Student: Which surface does this nanobody cover on its target, a DUF4224 domain-containing protein from Burkholderiales?

The target is: MKPDPLSTELLQPKELADLTGTANLDQQERILTQDGIPYRRRGNRILVSRYHAREWLSGRVVTPARGVNLGLVT

The starting binder is: QLQLVESGGGLVQAGGSLRLSCTASGRAHLMGWFRQGPGKEREFVARITYGGSFIYYADSVKGRFTISRDNAKNTLYLQMNSLKSEDTAVYYCAARGFGVAGPAGYYDSWGKGTRVTVSS

In silico complex, binder last:
Amino acid sequence: MKPDPLSTELLQPKELADLTGTANLDQQERILTQDGIPYRRRGNRILVSRYHAREWLSGRVVTPARGVNLGLVT
Amino acid sequence: QLQLVESGGGLVQAGGSLRLSCTASGRAHLMGWFRQGPGKEREFVARITYGGSFIYYADSVKGRFTISRDNAKNTLYLQMNSLKSEDTAVYYCAARGFGVAGPAGYYDSWGKGTRVTVSS
């Protein structure tokens, strides 16, 4: 038997910072909520699955609220 | 809003290779390539995060195209190998700034595109 190469389904802190564009935990939580990426906050750590990160990157809807203001506002 | 300038497009024979570049006026969190073929809607090709931890490809190009970026030069690349006639399109660079929320398909800056023609 072997663990996965990353040994977890969860993103490492560096990866989460790259996904969200910030290392600040409160900002990460706000971005994940706004983008509809499922997460759990446990103390000083935010847990995001590799599966949900890839689903968001694919463009598939993970949680629907809505997209948006599309940011077409200029 | 970032200014994005694509280059590297041209005419290439099927089976050949071409490398596209996109220079941005500043840092971008998410960058990607899109393309629009004749008579078609714009379609997603590939995207990459600033740190490179996440890369995603459209199924139609997976295994043939490689997206990468050089953050010191604010430049995004698309290496296109094993080109097919259906890859003929105008290729657009797109970017999303840091601190911008929205679905992964949202980009707040777009280039004007570079034309790629794949001949048989």

Tutor: A largely helical surface, including target residues E15 to G21, Q34 and D35, and a hydrophobic patch around W56 and L57. All structures and outcomes here are computed predictions, untested by experiment. Numbering is sequential, with no antibody scheme, and residues are the binder's unless I assign them to the target. Each mutant is built on and compared with the best design so far, the reference.

Student: My colleague thinks H29→F with A104→R binds more poorly than the start. Is that true?

Tutor: Yes, far more poorly, by prediction. H29 hydrogen-bonds to the backbone of target D18 and L19, which phenylalanine's side chain cannot do, and arginine may crowd A104's place against target W56 and L57. The mutant cannot be placed reliably, so both explanations are inferences.

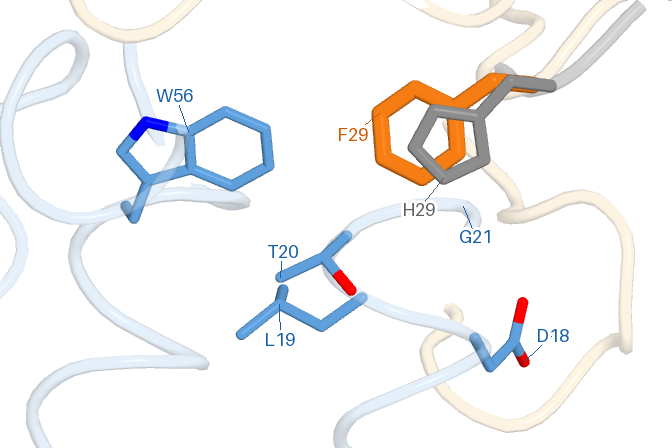
H29→F beside target D18, L19, T20 and G21, with the old side chain gray, the new one orange and target residues blue. Here and below, any dashes link polar atoms that lie close in one sampled model; the text goes by what most predictions agree on, which may be fewer bonds.

Student: Is R47→N with A101→H a tighter or looser binder?

Tutor: Predicted tighter, so it becomes the reference. N47 keeps the hydrogen bond to target L57's backbone. A101 merely rests against target Q34, while H101 adds hydrogen bonds to that residue's backbone and to target D35. These plausibly help, but the pose shifts and neither replacement is tested alone.

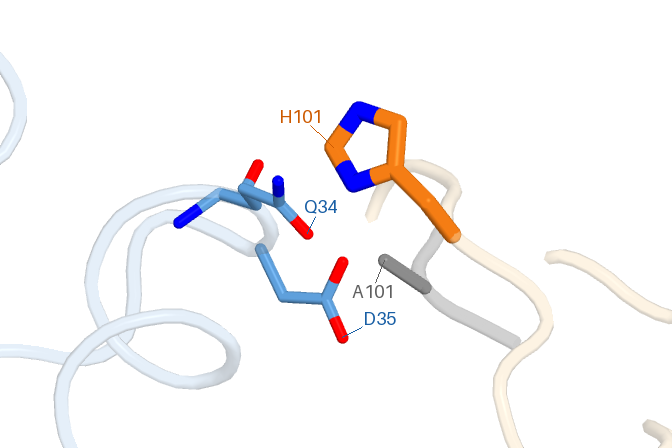
A101→H beside target Q34 and D35.

Student: I'm thinking about S53→D with F54→T. Worth it?

Tutor: Probably not; predicted binding falls sharply, and no dependable pose emerges. S53 hydrogen-bonds to target D18 and touches target E15, acids likely to repel aspartate. Threonine probably cannot match F54's reach across target L11, L19, A53 and L57.

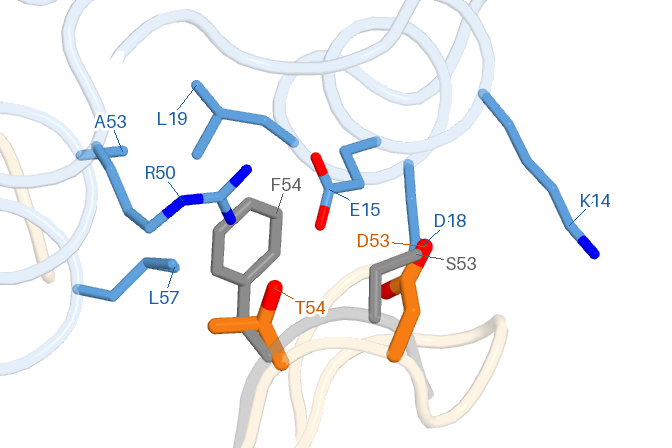
S53→D and F54→T laid onto the earlier pose, near target E15, D18, L19 and L57.

Student: Explain briefly how H29→N with H101→R changes binding.

Tutor: It erodes predicted binding. Of H29's contacts with target D18 through G21, asparagine keeps only the bond to target L19's backbone. R101 still touches target Q34 but loses both of histidine's hydrogen bonds.

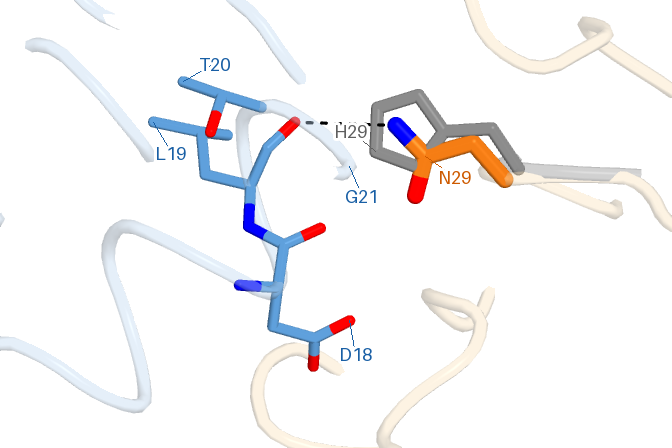
H29→N beside target D18, L19, T20 and G21.

Student: Does P103→F with G105→N weaken or strengthen the grip?

Tutor: Neither; the modelled grip is essentially unchanged, and the reference stays. Neither residue at 103 contacts the target steadily, and 105 only skims it. H101's bond to target D35 disappears, suggesting it is dispensable.

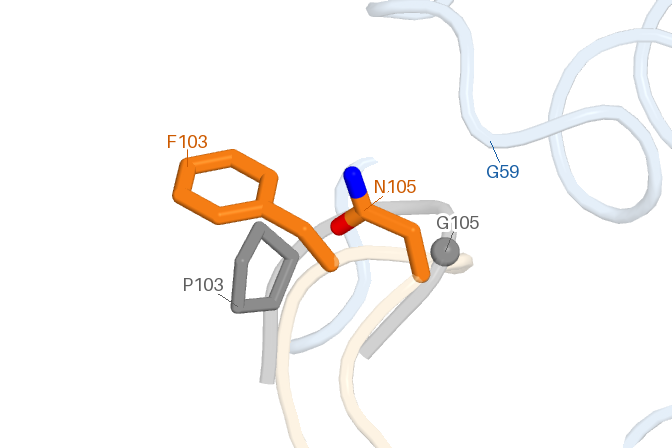
P103→F and G105→N with target G59.

Student: My colleague expects L30→E with Y50→D to bind more poorly. Do you agree?

Tutor: Yes, the predicted loss is large. Position 30 trades packing against target L57 for a salt bridge with target R60, and the pose moves. Position 50 still grazes target D18, now acid against acid. The salt bridge apparently cannot offset these changes.

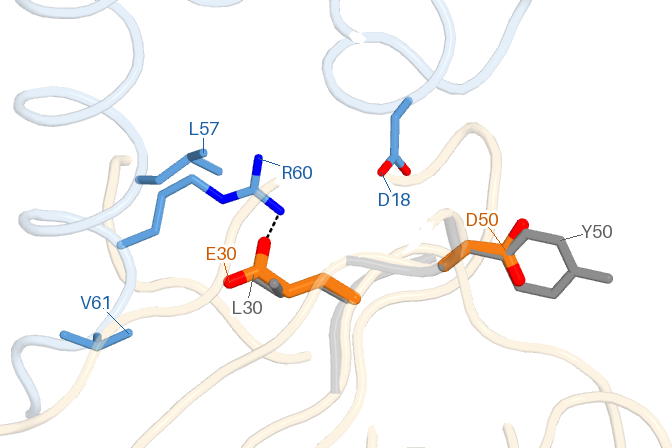
L30→E and Y50→D near target D18, L57 and R60, with the old binder laid onto the new pose.

Student: Relative to the reference, is N47→V with Y50→W tighter or looser?

Tutor: Tighter in the predictions, and both replacements carry forward. Valine exchanges a hydrogen bond to target L57's backbone for packing against that leucine, a plausible hydrophobic match, and F44 gains contact with target S58. W50, like tyrosine, only brushes target D18, so its contribution is unclear.

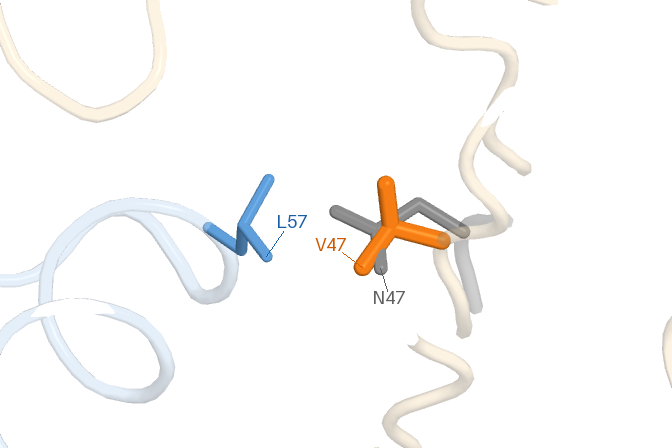
N47→V beside target L57.

Student: Would T49→N with Y56→A be worthwhile?

Tutor: Probably not; computed binding drops steeply, leaving the pose uncertain. T49 hydrogen-bonds to target D18 and touches target L57, while Y56 lies against target R54 and L57. Alanine removes that ring, and asparagine may not reproduce threonine's combination of hydroxyl and methyl.

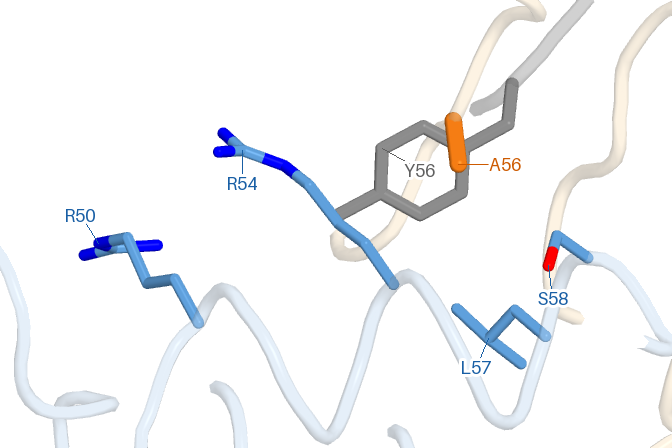
Y56→A near target R50, R54, L57 and S58.

Student: What does H29→N with H101→P do to binding?

Tutor: It severely erodes predicted binding. N29 again holds only target L19's backbone, and proline scarcely reaches target Q34, where histidine packs. Proline may also distort its loop; the pose shifts, and L30 leaves target W56.

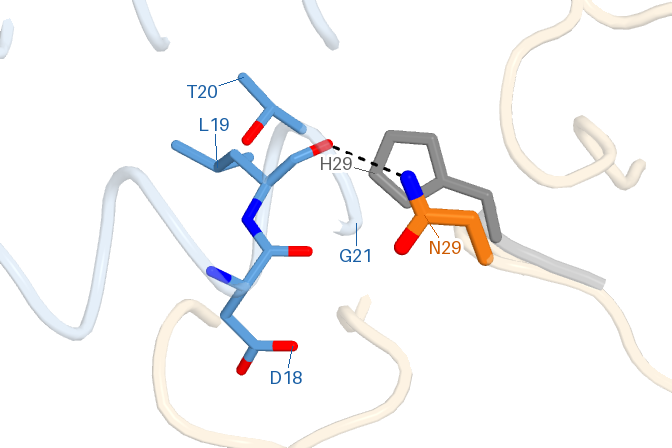
H29→N with target D18 through G21.

Student: Is the grip strengthened or weakened by F98→Y with G105→D?

Tutor: Greatly weakened, as modelled. F98 lies against target G21, but tyrosine hardly touches it, and D105 loses glycine's faint contacts with target W56 and G59. The binder shifts, perhaps because the added hydroxyl or charge is hard to accommodate.

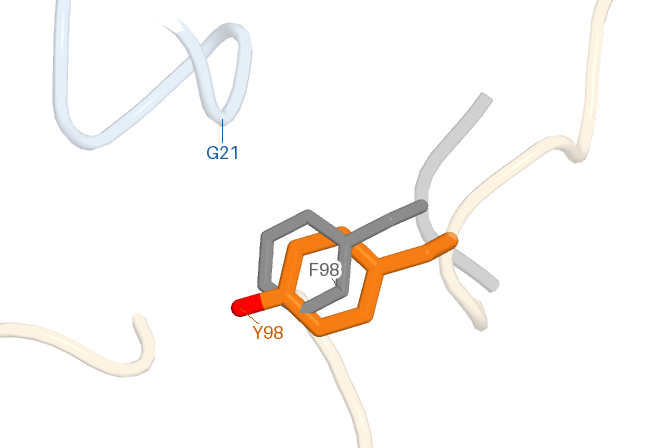
F98→Y beside target G21.

Student: Is my colleague right that W50→Y with F98→H binds more poorly?

Tutor: Yes, much weaker binding is predicted. Position 50 remains marginal to target D18, while both 98 and H29 lose their packing against target G21. Glycine leaves backbone exposed, which phenylalanine may cover better than histidine, though losing tryptophan could also matter.

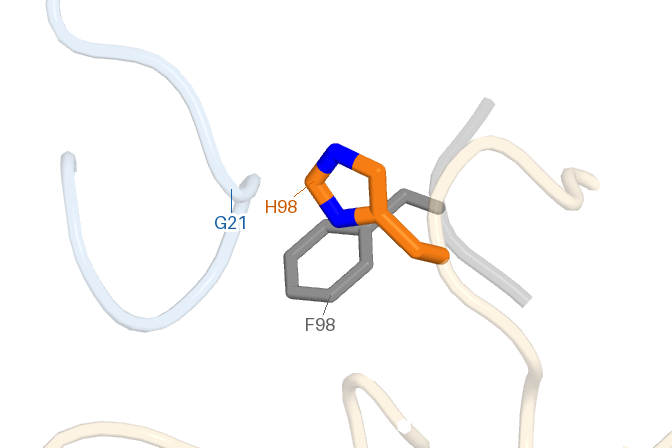
F98→H beside target G21.

Student: Does G52→D with R96→H make a tighter or looser binder?

Tutor: Far looser, by prediction. R96 forms a salt bridge with target D35 and leans on target W56; histidine only grazes the latter. D52 loses glycine's backbone hydrogen bond to target D18 and brings a probably repulsive charge near it.

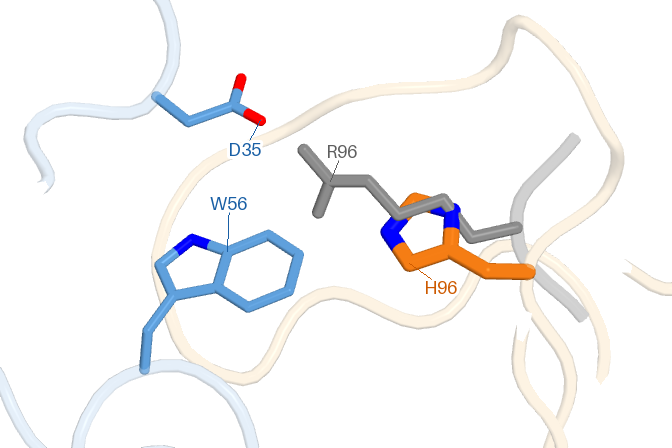
R96→H beside target D35 and W56.

Student: How about L30→F with G52→H? Worth making?

Tutor: Not for binding; little change is expected, so the reference stays. F30 keeps leucine's contacts with target W56 and L57 and adds target L19, while H52 preserves the backbone bond to target D18. H29 and F98 lose packing against target G21, possibly cancelling the gains.

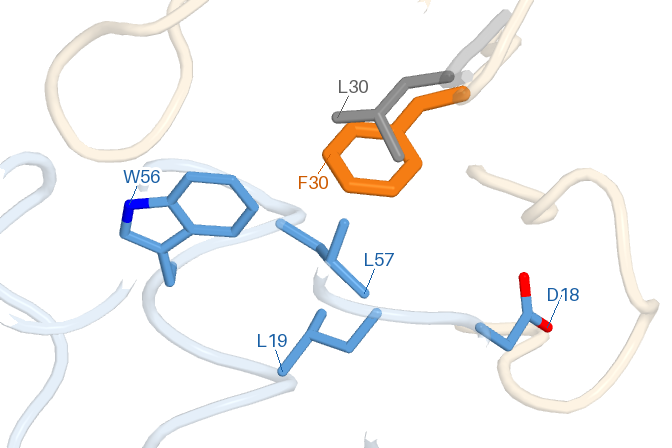
L30→F near target D18, L19, W56 and L57.

Student: Briefly, how does W50→H with P103→V affect binding?

Tutor: It cuts predicted binding sharply. Before and after, 50 only skims target D18 and 103 only skims target W56, so their contacts do not explain it. Elsewhere, Y56 and A104 lose some packing, although new hydrogen bonds appear.

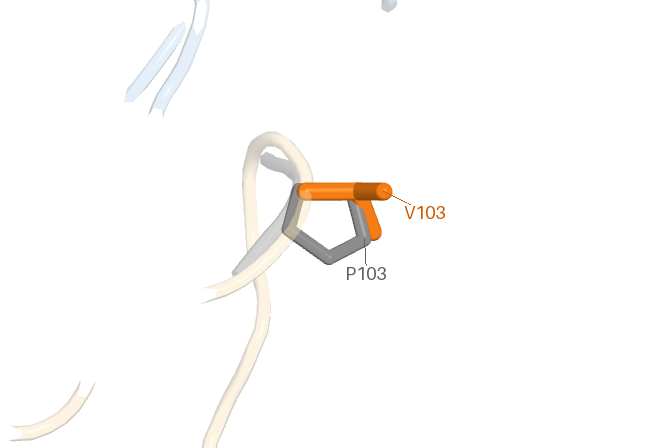
P103→V, with no target residue close enough to be drawn.

Student: Would F98→Q with H101→Y weaken or strengthen the hold?

Tutor: Weaken it greatly, the predictions say. Q98 replaces packing against target G21 with a hydrogen bond to its backbone, and 101 moves from target Q34 to target I31. H29 also loses its bond to target D18. The new contacts seem poor compensation.

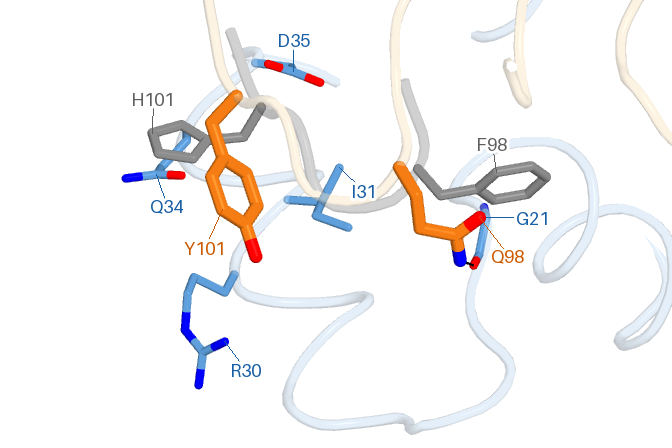
F98→Q and H101→Y near target G21, I31 and Q34, with the old binder laid onto the new pose.

Student: My colleague suspects S53→V with F54→I binds more poorly. Your opinion?

Tutor: The prediction agrees. Valine keeps the packing and backbone bond at target D18 but lacks serine's hydrogen-bonding hydroxyl. Isoleucine retains target E15 and L19 but misses target L11 and L57, which the longer phenylalanine reaches, and the pose changes.

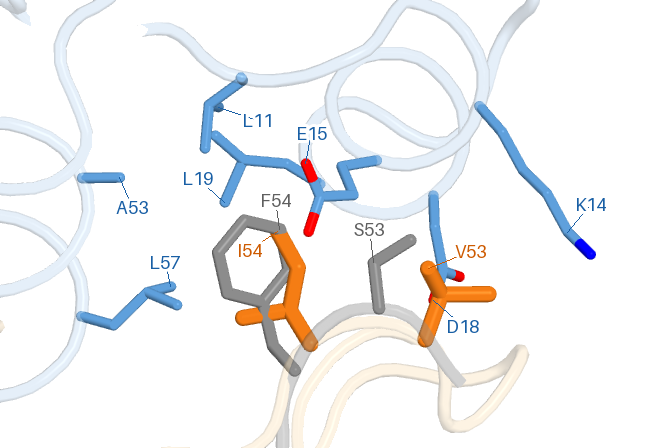
S53→V and F54→I near target L11, E15, D18, L19 and L57.

Student: And H29→N with G102→L: tighter or looser than the reference?

Tutor: Much looser, as computed. N29 again retains just the bond to target L19, and L102 loses glycine's backbone bond to target D35. The binder shifts, perhaps because leucine's bulk hinders the loop's approach.

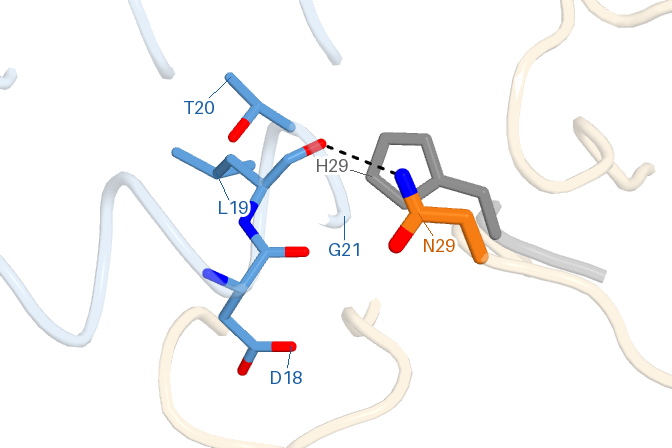
H29→N near target D18, L19, T20 and G21.

Student: I'm considering R96→L with G105→L. Worth it?

Tutor: Probably not; a large fall in binding is predicted. L96 loses arginine's contacts with target D35 and W56, while L105, like glycine, makes only glancing contact. In the altered pose, A104 also leaves target W56 and G59.

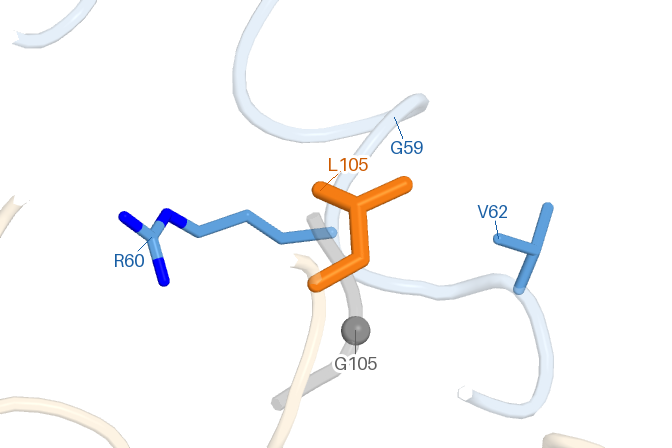
G105→L near target G59, R60 and V62, with the old binder laid onto the new pose.

Student: Explain how V47→R with R96→K changes binding.

Tutor: It erodes modelled binding heavily. Lysine keeps the charge yet loses the salt bridge to target D35 and most contact with target W56, suggesting that arginine's reach and flat end matter. R47 still touches target L57 and adds a bond to its backbone, but L30 and F44 lose their packing.

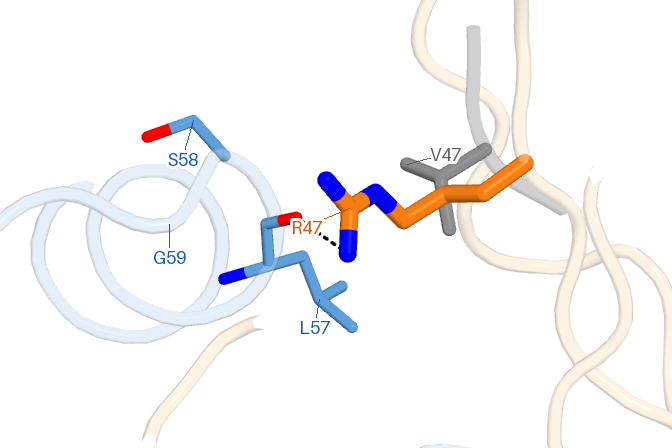
V47→R beside target L57, S58 and G59.

Student: Which design comes out best overall?

Tutor: The one carrying R47→V, Y50→W and A101→H. It is predicted to bind better than the start, with a confidently modelled interface.

Its sequence is: QLQLVESGGGLVQAGGSLRLSCTASGRAHLMGWFRQGPGKEREFVAVITWGGSFIYYADSVKGRFTISRDNAKNTLYLQMNSLKSEDTAVYYCAARGFGVHGPAGYYDSWGKGTRVTVSS

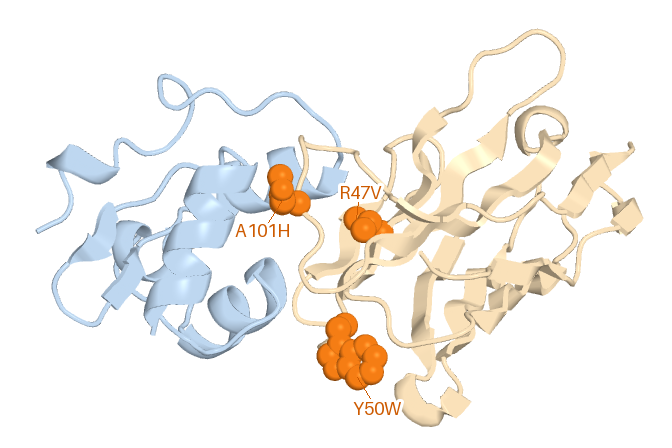
The final complex, with the target pale blue, the binder pale orange and side chains that differ from the start as orange spheres.

Student: So what does this target want from a binder?

Tutor: The replacements come in pairs, so individual roles are inferred. Around target D18, the predictions favor neutral hydrogen-bond donors: the hydroxyls of T49 and S53 and the backbone at 51 and 52. They favor histidine at 29 along target D18 to G21, and phenylalanine at 98 over that glycine.

For the patch around target W56 and L57, they favor nonpolar packing from leucine or phenylalanine at 30, V47, the rings of F54 and Y56, and a small A104. Near target Q34 and D35, they favor arginine at 96, histidine at 101 and glycine at 102. W50 is worth keeping, though its contacts do not show why.

They argue against acids near target E15 and D18, against shrinking the aromatic side chains, and against giving up packing for an isolated hydrogen bond or salt bridge.